# A nanobody against the FAD assembly factor SdhE

A phenylalanine juts from a helix of the FAD assembly factor SdhE from Acetobacter, with two acidic residues close by. This ring marked one end of the site occupied by a 126-residue nanobody. No binding was measured: all structures and outcomes here are computed predictions.

Target sequence: MQDNFTASSPSSSSSASGVAEDNLAARRRRLKFRANHRGTFETDILIGGFVEANADTMTAEELTDMENILEMPDPELTDWLFGRLPLPEEKATPMLRRMVEDSRIRRGG

Starting nanobody: QVQLVESGGGLVQAGGSLRLSCAASGNTPNRYIIGWYRQTPGSQRELVATIPAPDNTYAGNTNYVDSVKGRFTISGDNAKNTVYLQMSSLKPEDTAVYYCNLLFKSPETGGIGSYWGQGTQVTVSS

The two are predicted to dock like this:
Amino acid sequence: MQDNFTASSPSSSSSASGVAEDNLAARRRRLKFRANHRGTFETDILIGGFVEANADTMTAEELTDMENILEMPDPELTDWLFGRLPLPEEKATPMLRRMVEDSRIRRGG
Amino acid sequence: QVQLVESGGGLVQAGGSLRLSCAASGNTPNRYIIGWYRQTPGSQRELVATIPAPDNTYAGNTNYVDSVKGRFTISGDNAKNTVYLQMSSLKPEDTAVYYCNLLFKSPETGGIGSYWGQGTQVTVSS
Repeated sequence: MQDNFTASSPSSSSSASGVAEDNLAARRRRLKFRANHRGTFETDILIGGFVEANADTMTAEELTDMENILEMPDPELTDWLFGRLPLPEEKATPMLRRMVEDSRIRRGG
Repeated sequence: QVQLVESGGGLVQAGGSLRLSCAASGNTPNRYIIGWYRQTPGSQRELVATIPAPDNTYAGNTNYVDSVKGRFTISGDNAKNTVYLQMSSLKPEDTAVYYCNLLFKSPETGGIGSYWGQGTQVTVSS
């Protein structure tokens, strides 16, 4: 599954636009999978919920930002997303700021 | 639809104790987190403690912000569908409106959803 769209037609004469859209769709599906399979209840809601709601409208640059965020340790991510700790300036990216703000709004802040 | 009703707030002297209750009713999701939050005027709501409900039962790892660890305990009573916040060694800085929150992942959209109670006032006199 993870490799099917990056390798699905490496030698075929498909349109560049169609191949680019397939690659983005595959990235979005993988992102949703990764966000929903992090192994804790908090991550399923906070990270999985954000990615499920937003991945289909992320640009390629935003997808890259989000993919990098998912490499961060989950205890740190959930501390920021639940508002237990403030988001450090040195860790902030445009997407991480958006996630923290979205979580705050959804909690009714 | 889910309704959350807080109770148990009041006036107490510093060093005292209170137990807050959050009763949940209605069509609760299968998986959710109950959280206690508190708010003083002019500030954003601050998380206090959480308890997961992974199979519509209050179980799993509870979590606390540092300012209340060792003084507050969150727990659940599955038979009453009620979550408690036992507050001990209360300080004047614990004075706030305390809110119960139910946080879940929407089965329809996959996104984050929440329900809030009305709040209950806790006042700790010095």

Residues are numbered sequentially along each chain, not by an antibody scheme. At the start, the target's Phe41 was surrounded by the binder's Arg31 and Ile33 in CDR1 and Pro52 and Pro54 in CDR2. CDR3 lay across the target's Ile45, Leu46 and Gly49, while framework residues reached its Phe82, Arg84 and Arg107. Each round edited the working design, the best binder so far, and was compared with it.

## CDR3 along the target's helices

When Ile112→Gln was introduced, predicted binding was essentially unchanged. Isoleucine had rested against the target's Leu46, Gly49 and Arg106. Glutamine lay against Ile45 and Arg106 and made hydrogen bonds involving Leu46 and Arg106, perhaps offsetting the loss of a greasy side chain. Ile112 stayed.

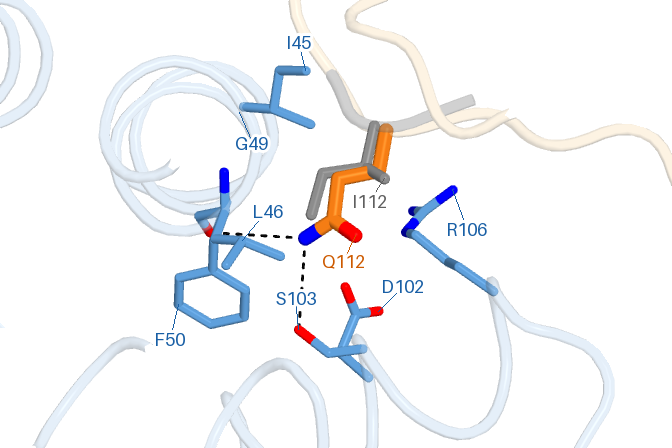
Ile112→Gln near the target's Ile45, Leu46, Gly49 and Arg106, with the old side chain gray, the new one orange and target residues blue. Dashes in these pictures mark polar contacts in a single prediction; the text follows the consensus of the predictions, so the two can differ.

Following Gly110→Val, modelled binding was enhanced. Glycine had only grazed the target's Gly48, Gly49 and Glu52, whereas valine settled against Glu52 and Ala53, plausibly covering more of the helix. The binder's Leu103 also reached the target's Arg107. Val110 entered the working design.

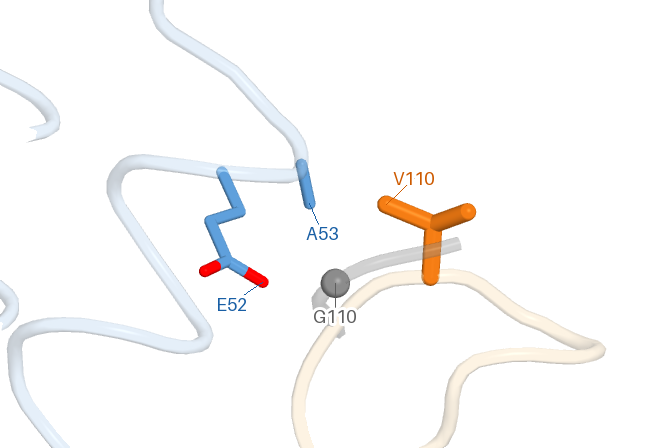
Gly110→Val beside the target's Glu52 and Ala53, with the old binder overlaid on the new pose.

Predicted binding with Ser114→Asp improved. Serine's hydrogen bond to the backbone of the target's Arg106 gave way to aspartate lying against that residue. At the target's Arg107, the binder's Tyr37 gained contact while Leu103 lost it and Trp116 lost a hydrogen bond. Leu103 and Ile112 newly reached the target's Leu46 and Phe50, respectively. Negative charge may suit this arginine-rich patch, although no salt bridge appeared. Asp114 was kept.

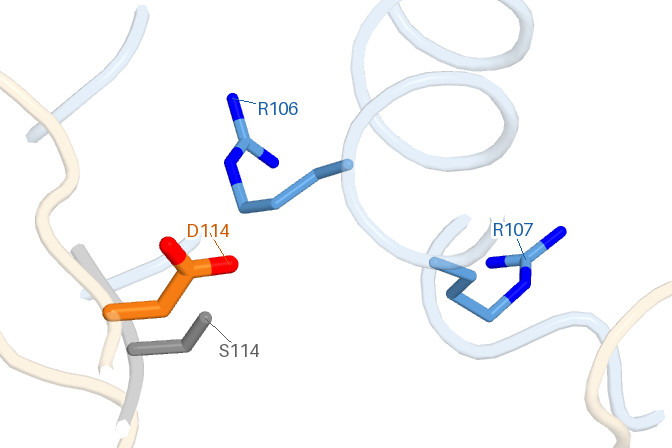
Ser114→Asp beside the target's Arg106 and Arg107.

The Lys105→Asn variant's computed grip was far looser than before. Lysine had hydrogen-bonded to the target's Asn36, formed a salt bridge with Asp44 and touched Gly49. Asparagine met only Ile45, probably lacking both the reach and the charge for those polar partners. Lys105 remained.

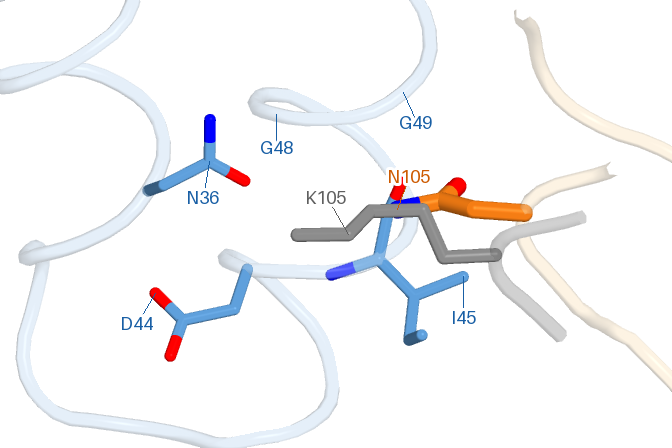
Lys105→Asn among the target's Asn36, Asp44, Ile45 and Gly49.

## CDR1 and CDR2 around the target's Phe41

The predicted outcome for Pro52→Ile was a large loss. Proline had sat against the target's Phe41, but the pose shifted and isoleucine ended up at the target's Glu52. A bulkier, branched side chain may not fit beside the ring. The edit was dropped.

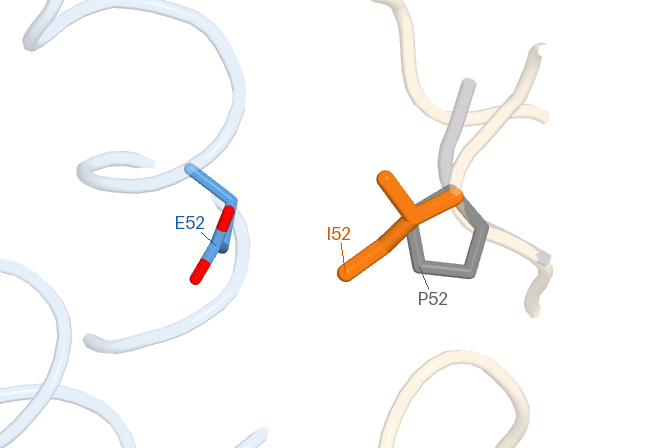
Pro52→Ile and the target's Glu52, with the old binder overlaid on the new pose.

Arg31→Gly made what was likely a far poorer binder, and the complex could no longer be modelled with confidence. Arginine had lain along the target's Phe41, within reach of Asp44. Glycine offers nothing to either, which suggests that a long side chain helped anchor CDR1. Arg31 stayed.

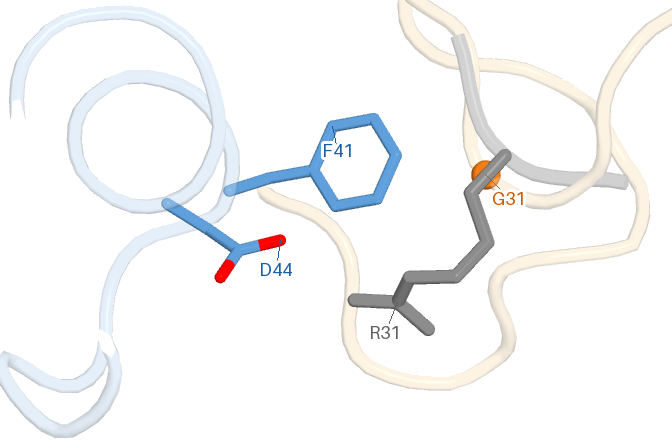
Arg31→Gly near the target's Phe41 and Asp44, with the variant placed on the earlier pose.

When Pro52→Asp was introduced, predicted binding improved. Aspartate touched the target's Phe41 just as proline had, so the contacts do not explain the gain. Unlike isoleucine, it preserved the contact with the ring. Asp52 joined the working design.

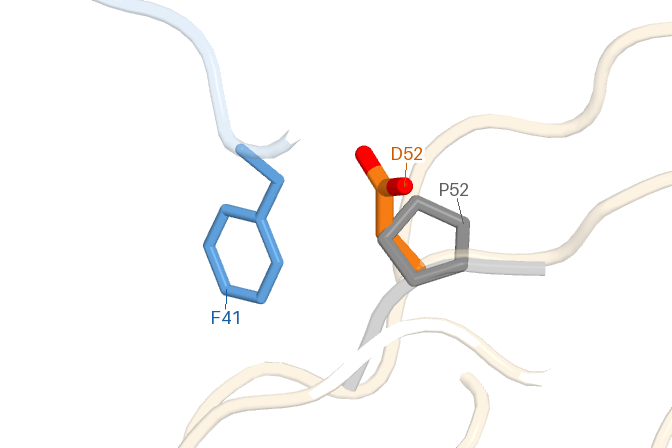
Pro52→Asp beside the target's Phe41.

Following Pro54→Thr, expected binding was sharply reduced, and no reliable pose emerged. Proline had leaned on the target's Phe41 and may also have stiffened CDR2 in this version of the loop. The edit was not adopted.

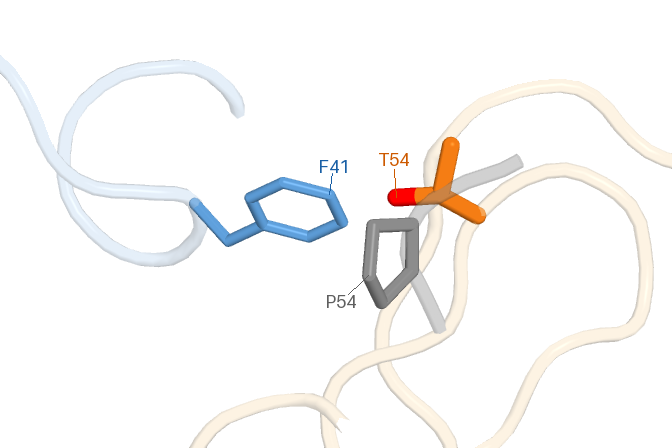
Pro54→Thr near the target's Phe41, with the variant placed on the earlier pose.

Modelled binding with Arg31→Lys + Pro54→Thr + Asp55→Gly + Gly113→Glu improved. Lysine preserved arginine's contact with the target's Phe41 and its salt bridge to Asp44. Thr54 only brushed Phe41, and positions 55 and 113 had no stable target contact before or after. No single edit can be credited, but a threonine that was damaging alone was tolerated in this company. All four were carried forward.

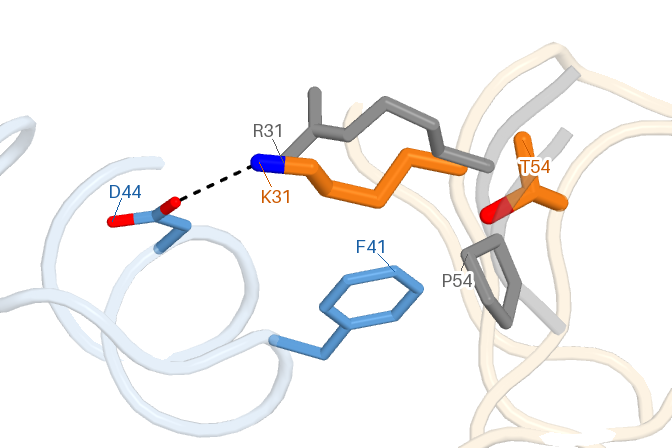
Arg31→Lys and Pro54→Thr near the target's Phe41 and Asp44.

## CDR3 over the hydrophobic centre and its rim

The Leu103→Lys variant's predicted grip was looser than before. Leucine had touched the target's Ile45, Leu46 and Phe82. Lysine missed Phe82, as did the binder's Ile33 and Thr50, and the binder's Asp52 came near the like-charged Glu42 of the target. A charge probably sits badly in this nonpolar patch. Leu103 was retained.

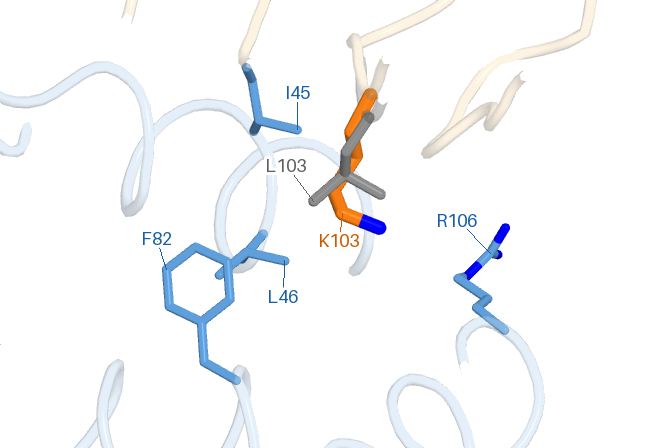
Leu103→Lys among the target's Ile45, Leu46, Phe82 and Arg106.

The computed outcome for Val110→Gly was a wash. Valine's contact with the target's Glu52 gave way to glancing contacts with Gly48, Gly49 and Glu52. Valine's earlier advantage therefore seemed to depend on the surrounding sequence. The working design kept Val110.

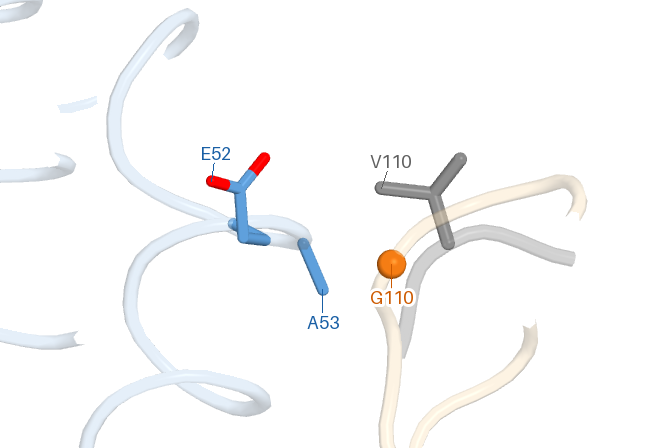
Val110→Gly beside the target's Glu52 and Ala53.

Phe104→Tyr gave a binder predicted to be on par with the working design. Either ring only skimmed the target's Ile45, so the added hydroxyl apparently had little to contribute. The binder's Val65 lost contact with the target's Arg84 without evident cost. Phe104 stayed.

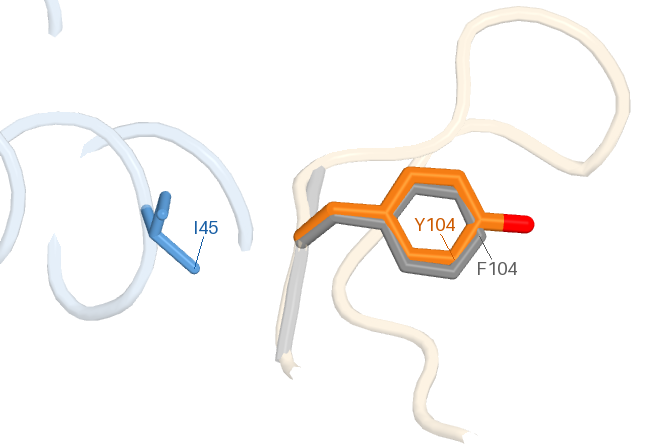
Phe104→Tyr near the target's Ile45.

When Leu103→Phe was introduced, modelled binding weakened. Phenylalanine kept leucine's contacts with the target's Ile45, Leu46 and Phe82, and the binder's Asp114 gained a salt bridge to Arg106. However, the binder's Ile33 and Thr50 again lost Phe82, and Val65 lost Arg84. Both replacements for leucine were larger and may have propped these neighbours away from the target. The edit was dropped.

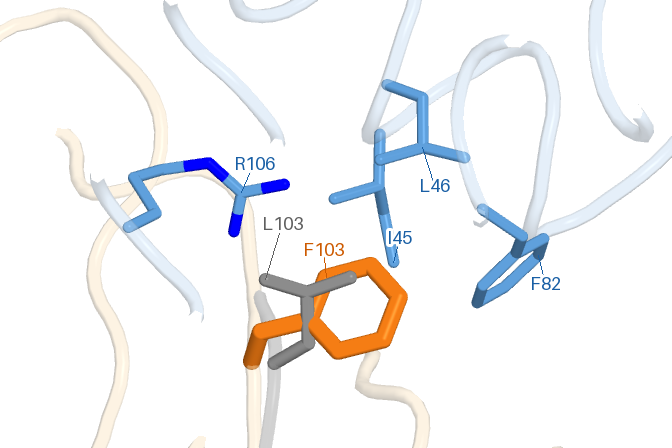
Leu103→Phe among the target's Ile45, Leu46, Phe82 and Arg106.

## The loops on both sides of the site

Following Thr28→Leu + Asp52→Asn + Gly111→Arg + Ile112→Val, predicted binding was greatly reduced. Position 28 still had no lasting target contact, and Asn52 still met the target's Phe41. Arg111 leaned on the target's Ala53, which glycine had only grazed. Val112 kept the target's Leu46, Gly49 and Arg106 but lost Ile45 and Phe50. That thinner packing may have contributed, though the edits cannot be separated. None was kept.

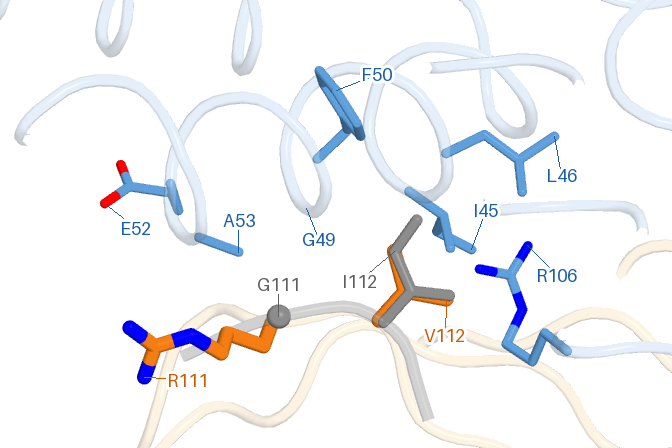
Ile112→Val and Gly111→Arg near the target's Ile45, Leu46, Gly49, Phe50, Ala53 and Arg106.

Expected binding with Ala53→Glu worsened. Both side chains made only slight contact with the target's Phe41, and the binder's Lys105 gained contact with Ile45, so the contacts leave the loss unexplained. Added negative charge near the target's acidic residues is one possibility. The binder kept Ala53.

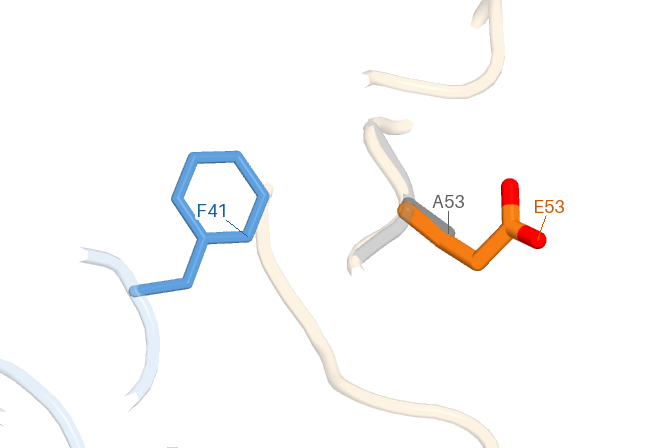
The binder's Ala53→Glu near the target's Phe41.

The Asp52→Asn + Val110→Pro + Gly111→Val + Asp114→Tyr variant's computed grip was far looser. Asn52 stayed on the target's Phe41, while Pro110 left Glu52 and just brushed Arg106. Val111 covered the target's Gly49, Glu52 and Ala53, and Tyr114 reached Arg107 as well as Arg106. Meanwhile, the binder's Ile33 and Thr50 lost the target's Phe82, and Ile112 lost Ile45. Gains at the rim apparently could not repay losses at the centre, whichever edit caused them. The set was discarded.

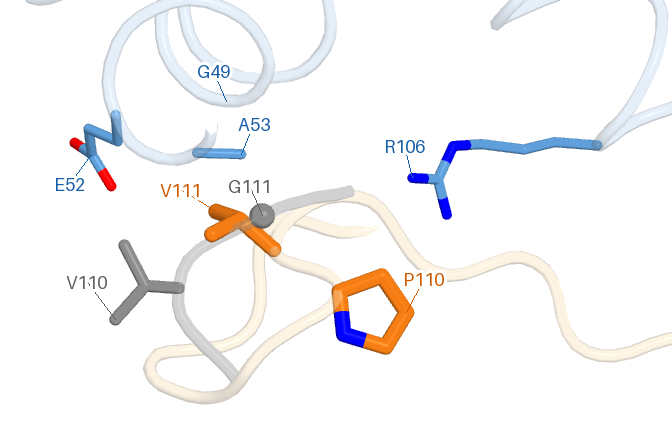
Gly111→Val and Val110→Pro near the target's Gly49, Glu52, Ala53 and Arg106.

The predicted outcome for Phe104→Asn was a large loss, leaving no trustworthy model of the complex. Phenylalanine had hardly touched the target's Ile45, yet tyrosine could replace it and asparagine could not. The ring may therefore support the shape of CDR3 itself. Phe104 remained.

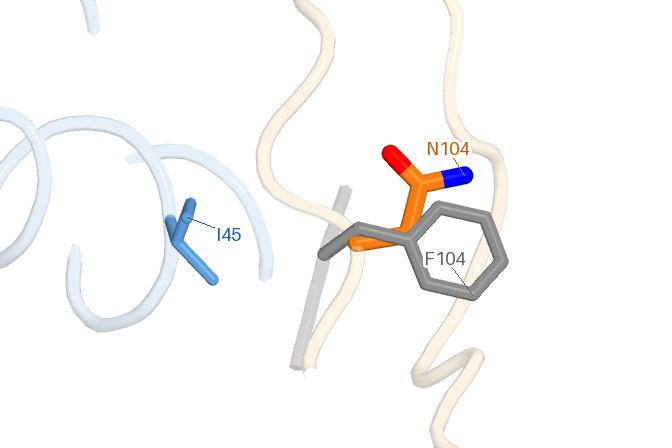
Phe104→Asn near the target's Ile45, with the variant placed on the earlier pose.

## What this target wants from a binder

The best design carried Arg31→Lys + Pro52→Asp + Pro54→Thr + Asp55→Gly + Gly110→Val + Gly113→Glu + Ser114→Asp. It was predicted to bind far better than the start, with a confidently modelled interface.

Final nanobody: QVQLVESGGGLVQAGGSLRLSCAASGNTPNKYIIGWYRQTPGSQRELVATIDATGNTYAGNTNYVDSVKGRFTISGDNAKNTVYLQMSSLKPEDTAVYYCNLLFKSPETVGIEDYWGQGTQVTVSS

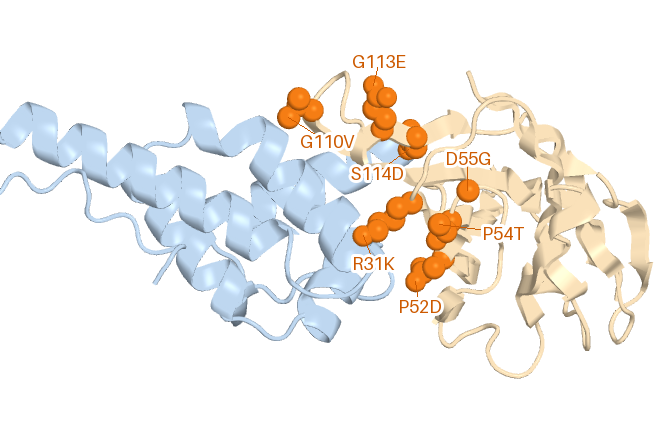
The whole final complex, with the target pale blue, the binder pale orange and side chains that differ from the start as orange spheres.

Around the target's Phe41, Asp44 and Asn36, the predictions favor long, positive side chains: lysine or arginine at binder position 31 and lysine at 105. Beside the ring they favor aspartate at 52 and alanine over glutamate at 53.

Over the target's Ile45, Leu46 and Phe82, they favor leucine at 103, with Ile33 and Thr50 still reaching Phe82 and an aromatic ring at 104. Isoleucine at 112 covered the adjoining helix, although glutamine did about as well early on. Aspartate at 114 suited the target's Arg106, while valine at 110 helped only in the earlier context.

The predictions argue against glycine at 31, asparagine at 104 or 105, isoleucine at 52, larger or charged residues at 103, and threonine at 54 without its accompanying edits. Every variant that drew Ile33 and Thr50 away from the target's Phe82 was predicted to bind worse, whatever it gained elsewhere.